# Changes to a nanobody against a moss AIG2-like protein

The target is a gamma-glutamylcyclotransferase AIG2-like domain-containing protein from the mosses (Bryopsida), and the sequence used may be just one domain of it. The site considered here combines β-strands and loops, with charged side chains alongside hydrophobic ones.

Target sequence: MAEEADHLFVYGKLRPDAPDNTEPLGNTCGAKKAWLMGGRLYCFNKGGQDQAAVRLDEAGHAVAGYVVKAACSGTISALLQESESKEYSPKLYERDIVEVRTEKGEQVFTYVYHRPDVDISKPVPKGDWLQRSQR

Starting nanobody: QVQLVESGGGLVQAGGSLRLSCAASGFTISDYFMAWYRQAPGKEREWVAAIESIGDPTRYADSVKGRFTISRDNAKNTVYLQMNSLKPEDTAVYYCNVFRPRGSGRYDDYWGQGTQVTVSA

The predicted pose of the binder on its target:
């Protein structure tokens, strides 16, 4: 199994298509729509704001997001540090390497930030953060 | 052991309809995320539609929204793709797909053989 990856999977406010993304990731070189299969998306509250978290190993579910590549003028370490400062705080999230599936059916190894201990009472419909207010 | 078999493809005029079926064996479809993909001649494979196991949420590529409907019949262990208002650009081999998690964010990937859909102008 791969011990390192050059990609990061983003599924919350750091998604390139998120309408409320006022601090987009700067250390990226390309982004592709992808799904994290076997993951489930949850909403939790931190300081009065809704935040996205994924639980892994949730058969039958998928999480919509983007796999973004570090490698243009930066490093994967810089991308990960930026994402941690902007959304995926290490105090709340664990980081692992997983496989995601792009819209074209490609498998990509990627870092993912996830919360195994997130409150499971608020799953996000369709695993899509941008549709979290829909029923 | 795990097997996906597509059927229902064929030749149809633009504006027509087809219903594709994906019969599954070796696993219970109600437990898994199921999807349809397609690949047109000279193009990369693309996702078309998906259905989740819980609550049956469906998702569609923008190019097929409003025209295609994915559904399933758990008693028959079969996934369907109803394709209405077909266009020549829908011409492709259509594939059924399932991902089965192995743990730690890994999965096994199974595909059917595909069924040809050809839409004439």
């Amino acid at each position: 199994m791969a011990e390192e990856a050059d990609h990061l999977f983003v599924y919350g406010k750091l998604r390139p298509d998120a309408p409320d993304n006022t601090e987009p990731l700067g250390n990226t070189c390309g982004a592709k729509k992808a799904w994290l299969m076997g993951g489930r998306l949850y909403c939790f509250n931190k300081g009065g704001q809704d935040q996205a978290a994924v639980r892994l190993d949730e058969a039958g579910h998928a999480v919509a997001g983007y796999v973004v590549k570090a490698a243009c003028s930066g490093t994967i370490s810089a991308l990960l540090q930026e994402s941690e400062s902007k959304e995926y705080s290490p105090k709340l999230y664990e980081r692992d390497i997983v496989e995601v599936r792009t819209e074209k059916g490609e498998q990509v190894f990627t870092y993912v930030y996830h919360r195994p201990d997130v409150d499971i009472s608020k799953p996000v419909p369709k695993g899509d953060w941008l549709q979290r207010s829909q029923r | 052991q795990v097997q996906l078999v597509e059927s229902g493809g064929g030749l149809v005029q633009a504006g027509g309809s087809l219903r594709l079926s994906c019969a599954a064996s070796g696993f219970t479809i109600s437990d898994y995320f199921m999807a349809w993909y397609r690949q047109a001649p000279g193009k990369e494979r693309e996702w078309v539609a998906a259905i989740e196991s819980i609550g049956d949420p469906t998702r569609y590529a923008d190019s097929v929204k409003g025209r295609f409907t994915i559904s399933r019949d758990n008693a028959k262990n079969t996934v369907y793709l109803q394709m209405n208002s077909l266009k020549p650009e829908d011409t492709a081999v259509y594939y059924c797909n399932v991902f089965r998690p192995r743990g730690s964010g890994r999965y096994d990937d199974y595909w059917g053989q595909g069924t040809q859909v050809t839409v004439s102008a």

Numbering is sequential along each chain and follows no antibody scheme. Every judgement about binding comes from a prediction of the interface, so structures and outcomes alike are computed, not measured. Each design is made from the running best and compared with it, and a change is carried forward only when it is predicted to help.

## R106S

Serine replaces binder Arg106 in CDR3. The starting nanobody cannot be placed reliably on the target, so the arginine has no assignable partners. The design is predicted to bind more weakly. Its placement is also uncertain, leaving no contacts to explain the result.

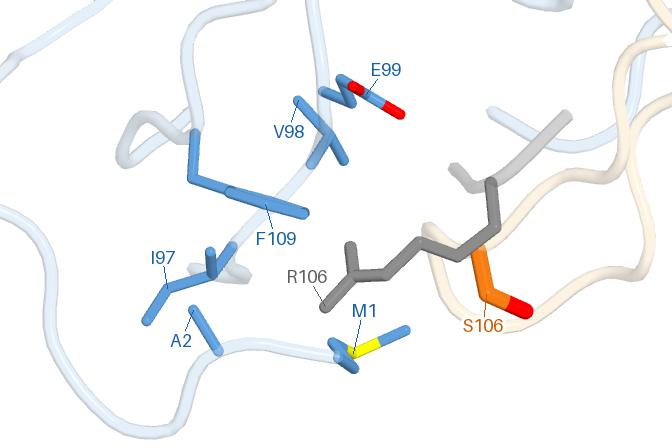
R106S is shown near target Ile97, Glu99 and Phe109, with the old side chain gray, the new one orange and target residues blue. Throughout, dashed lines are the polar contacts of just the one model drawn; the discussion ignores those that don't recur across predictions.

## G105A

Binder Gly105, also in CDR3 and without defined partners, gains a methyl group. The predicted effect is negative. No dependable complex emerges, though the loop may need the small size or backbone freedom of glycine.

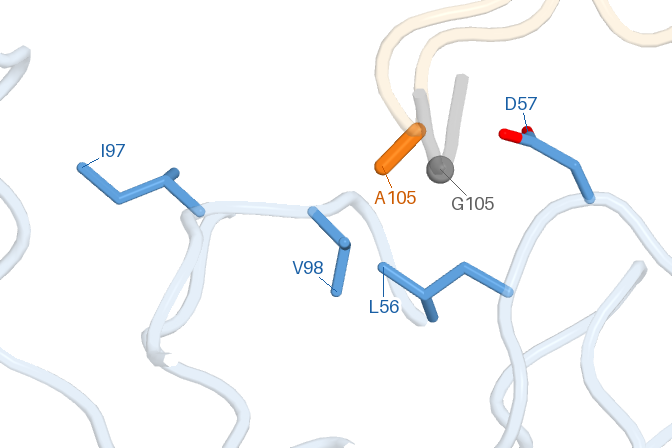
G105A is shown with target Leu56, Asp57, Ile97 and Val98.

## S53L

In CDR2, the small, polar binder Ser53, whose contacts are unresolved, becomes a bulkier leucine. Predicted affinity is lower. The nanobody's position remains unsettled, so the cause is unclear.

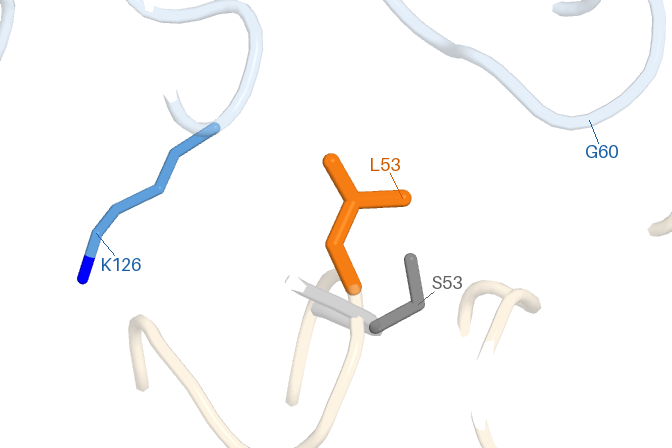
S53L is shown near target Gly60 and Lys126, with the old binder laid onto the new pose.

## F33T

Threonine replaces binder Phe33, a CDR1 residue with no established partners. The change is expected to hurt. Loss of the aromatic surface is a possible reason, but neither complex is reliable enough to show it.

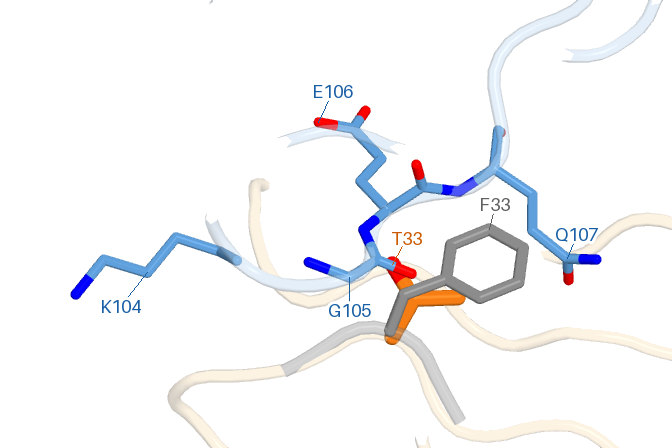
F33T is shown near target Lys104, Glu106 and Gln107, with the old binder laid onto the new pose.

## P57G

Binder Pro57 in CDR2, likewise without assignable contacts, becomes glycine. This design is predicted to bind more tightly and becomes the running best. The nanobody now has a defined position on the target, although Gly57 itself makes no consistent contact. The benefit is probably indirect: removing the proline ring may let CDR2 adopt a shape that suits the site.

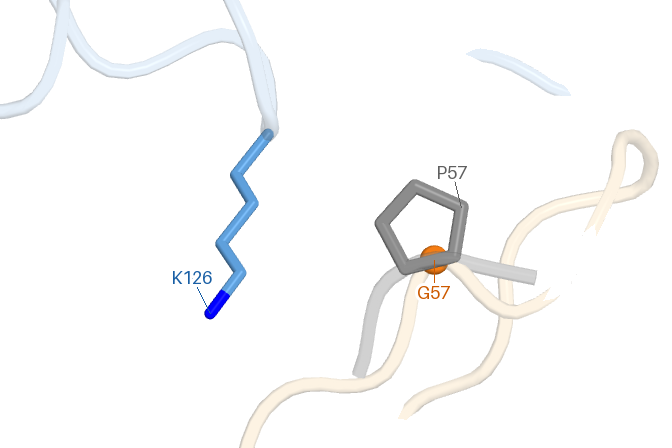
P57G is shown with target Lys126.

## G103R

Binder Gly103 in CDR3, which grazes target Asp57, becomes arginine. The change is predicted to weaken binding. The defined placement is lost, which suggests that a compact or flexible residue matters more here than a positive charge near the aspartate.

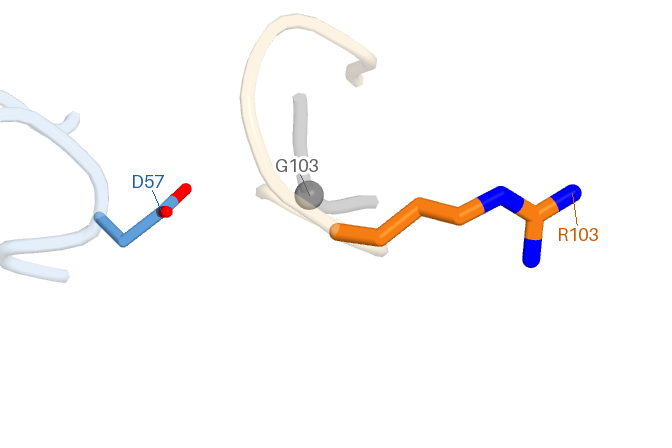
G103R is shown with target Asp57.

## R106N

Asparagine replaces binder Arg106. In the running best, this arginine forms a salt bridge with target Glu3, hydrogen-bonds to the backbone of target Ile97 and lies against target Glu99 and Phe109. Predicted affinity is far lower, and the complex becomes uncertain. Asparagine, like serine earlier, is short and neutral, so both probably lack the reach and charge that this acidic patch favors.

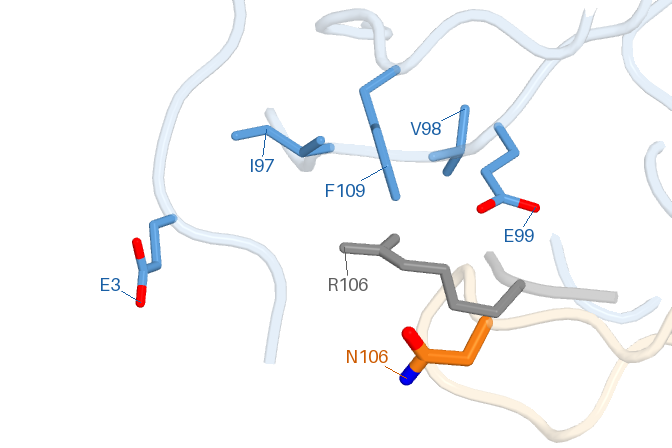
R106N is shown with target Glu3, Ile97, Glu99 and Phe109.

## Y32F

Binder Tyr32 in CDR1, in marginal contact with target Gly60, loses its hydroxyl. Predicted affinity is about the same. Phenylalanine brushes the same glycine, so the hydroxyl appears to contribute little.

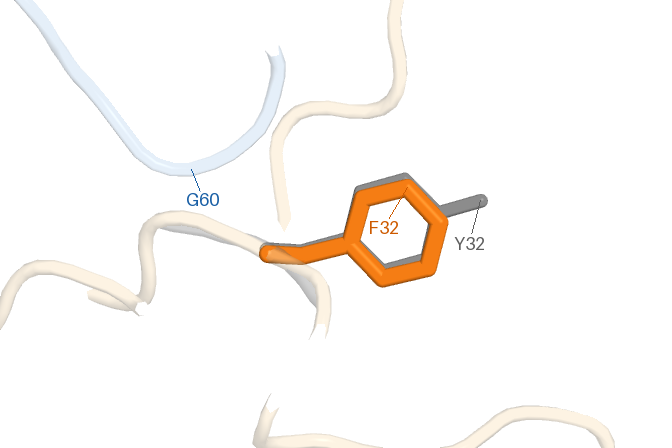
Y32F is shown with target Gly60.

## G105F

Phenylalanine replaces binder Gly105, whose backbone hydrogen-bonds to that of target Glu99. The design is predicted to bind much more weakly and has no reliable placement. Backbone pairing brings the chains close together, plausibly leaving no room for a ring.

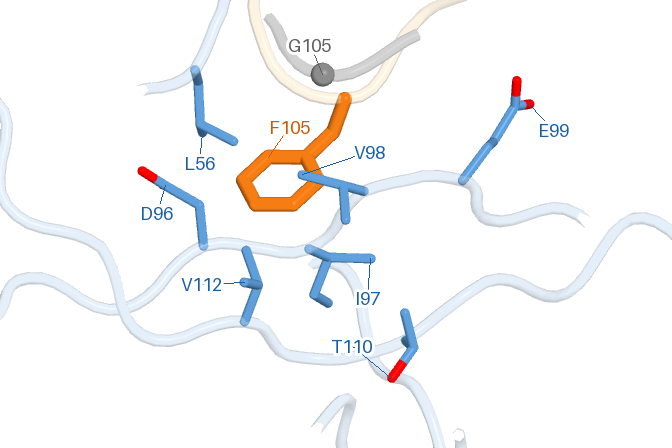
G105F is shown near target Leu56, Val98 and Glu99, with the variant laid onto the earlier design's pose.

## P101A

Binder Pro101 in CDR3, which rests against target Ala59, becomes alanine. The predicted effect is strongly negative. The nanobody no longer settles into a clear position, perhaps because proline both supplies a nonpolar contact and holds CDR3 in shape.

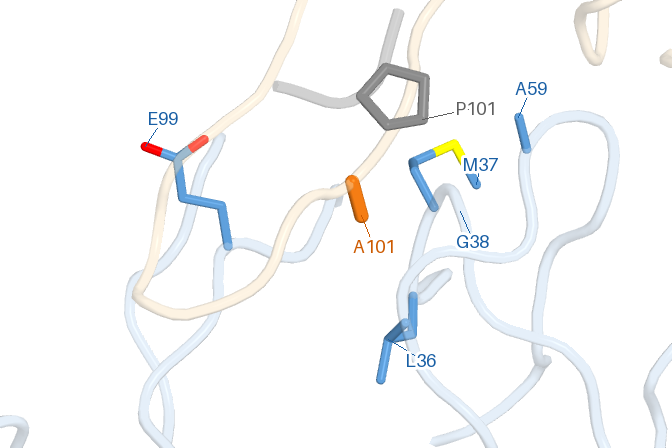
P101A is shown near target Met37, Gly38 and Ala59, with the variant laid onto the earlier design's pose.

## I54L

Binder Ile54 in CDR2, which leans on target His61, is exchanged for its isomer leucine. Predicted binding is essentially unchanged. Leucine keeps no steady hold on the target, implying that the histidine contact is dispensable.

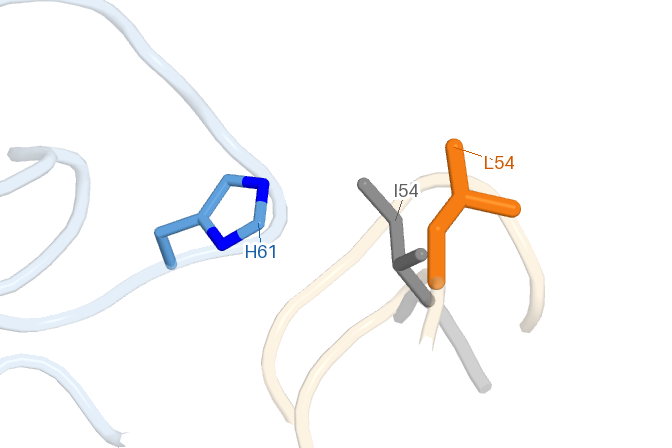
I54L is shown with target His61.

## T58N

Asparagine replaces binder Thr58, a CDR2 residue that only just reaches target Lys126. The predicted effect is neutral. The new residue makes the same glancing contact, while binder Ile54 loses its contact with target His61. Both binder positions seem peripheral.

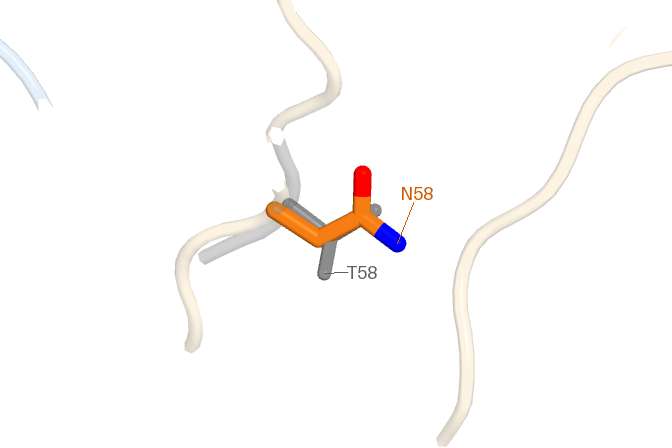
T58N is shown with no target residue close enough to be drawn.

## G105T

Binder Gly105, the backbone partner of target Glu99, becomes the β-branched threonine. The change is expected to hurt greatly, and the modelled complex loses its definition. Alanine, phenylalanine and threonine all fare worse than glycine, suggesting either very little space or a backbone conformation that side chains disfavor.

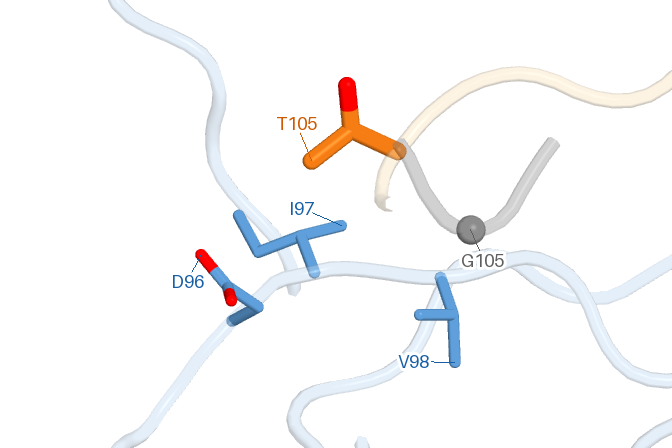
G105T is shown near target Asp96, Ile97 and Val98, with the variant laid onto the earlier design's pose.

## D109E

Binder Asp109 in CDR3, which forms a salt bridge with target Arg101, is lengthened to glutamate. The design is predicted to bind about as tightly as the running best. The salt bridge persists, and binder Phe33 gains a backbone hydrogen bond with target Ala59. Meanwhile, binder Arg106, Tyr107 and Trp111 lose packing against target Glu99, Gln107 and Arg101, respectively. The charge may matter more than the length, and the other shifts may offset each other.

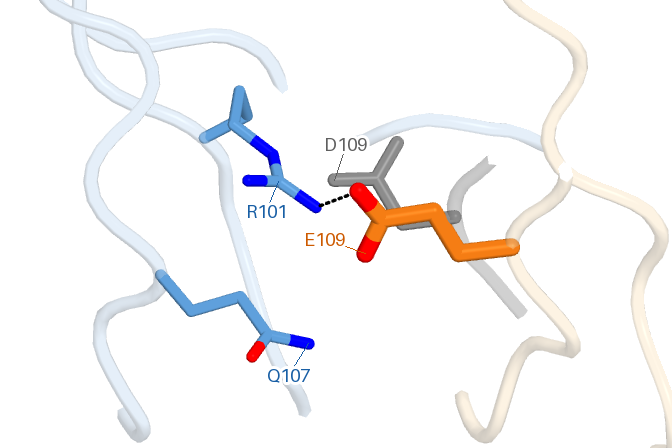
D109E is shown with target Arg101 and Gln107.

## Y32R

Arginine replaces binder Tyr32, which skims target Gly60. The change is predicted to strengthen binding greatly, making P57G+Y32R the running best.

Arg32 lies against target Ala59, and the backbone of binder Phe33 now hydrogen-bonds to that alanine's backbone. Further away, binder Tyr37 meets target Gly105, and binder Asn97 hydrogen-bonds to target Arg101. Binder Ile54 gives up its contact with target His61, as do binder Phe99 and Trp111 with target Arg101.

Since tyrosine and phenylalanine behave alike, exchanging a rigid ring for a flexible chain may let CDR1 sit better against the target loop. The positive charge could also suit target Asp57 and Glu58 in that loop, although no salt bridge to either appears.

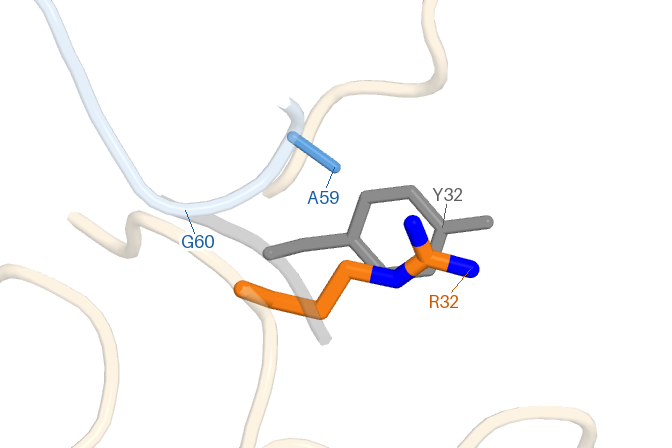
Y32R is shown with target Ala59 and Gly60.

## E52D

Binder Glu52 in CDR2, which lies against target Lys126, is shortened to aspartate. Predicted affinity is higher, and the change joins the running best. Asp52 makes only light contact with target Gly60, His61 and Lys126, while binder Ile54 again rests on target His61. The shorter side chain may ease crowding while keeping the negative charge, but these modest contacts do not fully explain the gain.

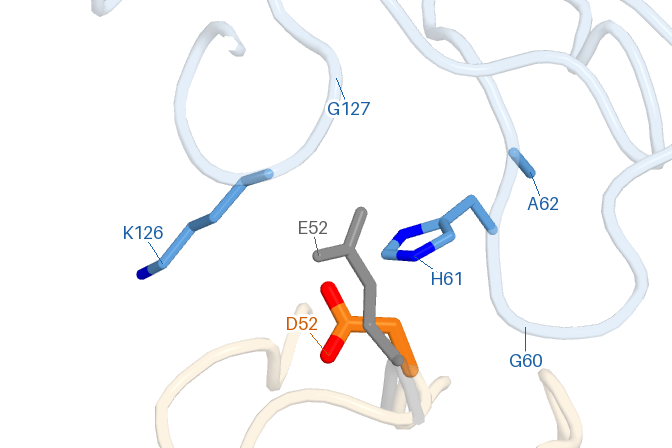
E52D is shown with target Gly60, His61 and Lys126.

## Y32R+E52D+P57G

The best design overall combines Y32R+E52D+P57G. It is predicted to bind far more tightly than the starting nanobody, and its interface is modelled with confidence.

Final sequence: QVQLVESGGGLVQAGGSLRLSCAASGFTISDRFMAWYRQAPGKEREWVAAIDSIGDGTRYADSVKGRFTISRDNAKNTVYLQMNSLKPEDTAVYYCNVFRPRGSGRYDDYWGQGTQVTVSA

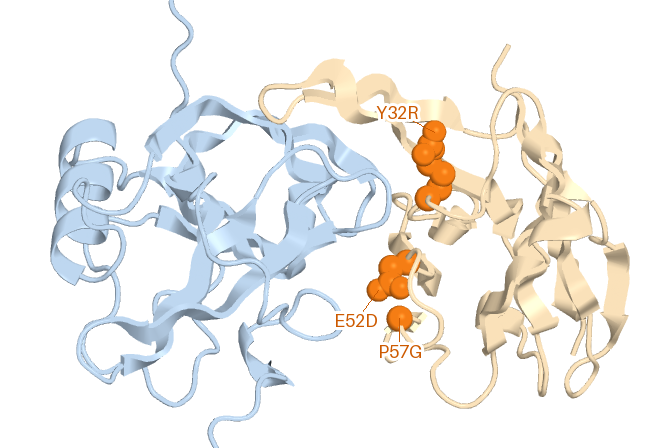
The whole final complex is shown with the target pale blue, the binder pale orange and the side chains changed by Y32R+E52D+P57G as orange spheres.

## What the target wants from a binder

The predictions favor a CDR3 that fits closely along the target strand from Ile97 to Arg101. They call for glycine at binder position 105, whose backbone bonds to target Asp57 and Glu99, and for a long, positive arginine at 106 to reach target Glu3. Binder Pro101 and Gly103 are also preferred, probably for the shape they give the loop. At binder position 109, either acidic residue pairs with target Arg101.

In CDR1, the predictions favor arginine over an aromatic ring at binder position 32, beside target Ala59. Binder position 33 does better with phenylalanine than threonine, and in the final model its ring covers target Trp35 and Met37. In CDR2, small residues are favored: aspartate at 52, glycine at 57 and serine at 53, whose backbone pairs with target Gly60. Binder positions 54 and 58 tolerate the conservative changes tried. The framework also contributes in the model, with binder Glu44 bridging to target Lys104 and binder Trp47 lying on target Trp35, though no design tests either.

The predictions argue against adding side chains to binder Gly103 or Gly105, replacing Arg106 with a short neutral residue, removing the rings of Pro101 or Phe33, or enlarging Ser53. The pattern suggests preserving the geometry of CDR3 while adjusting how CDR1 and CDR2 meet the target's loops.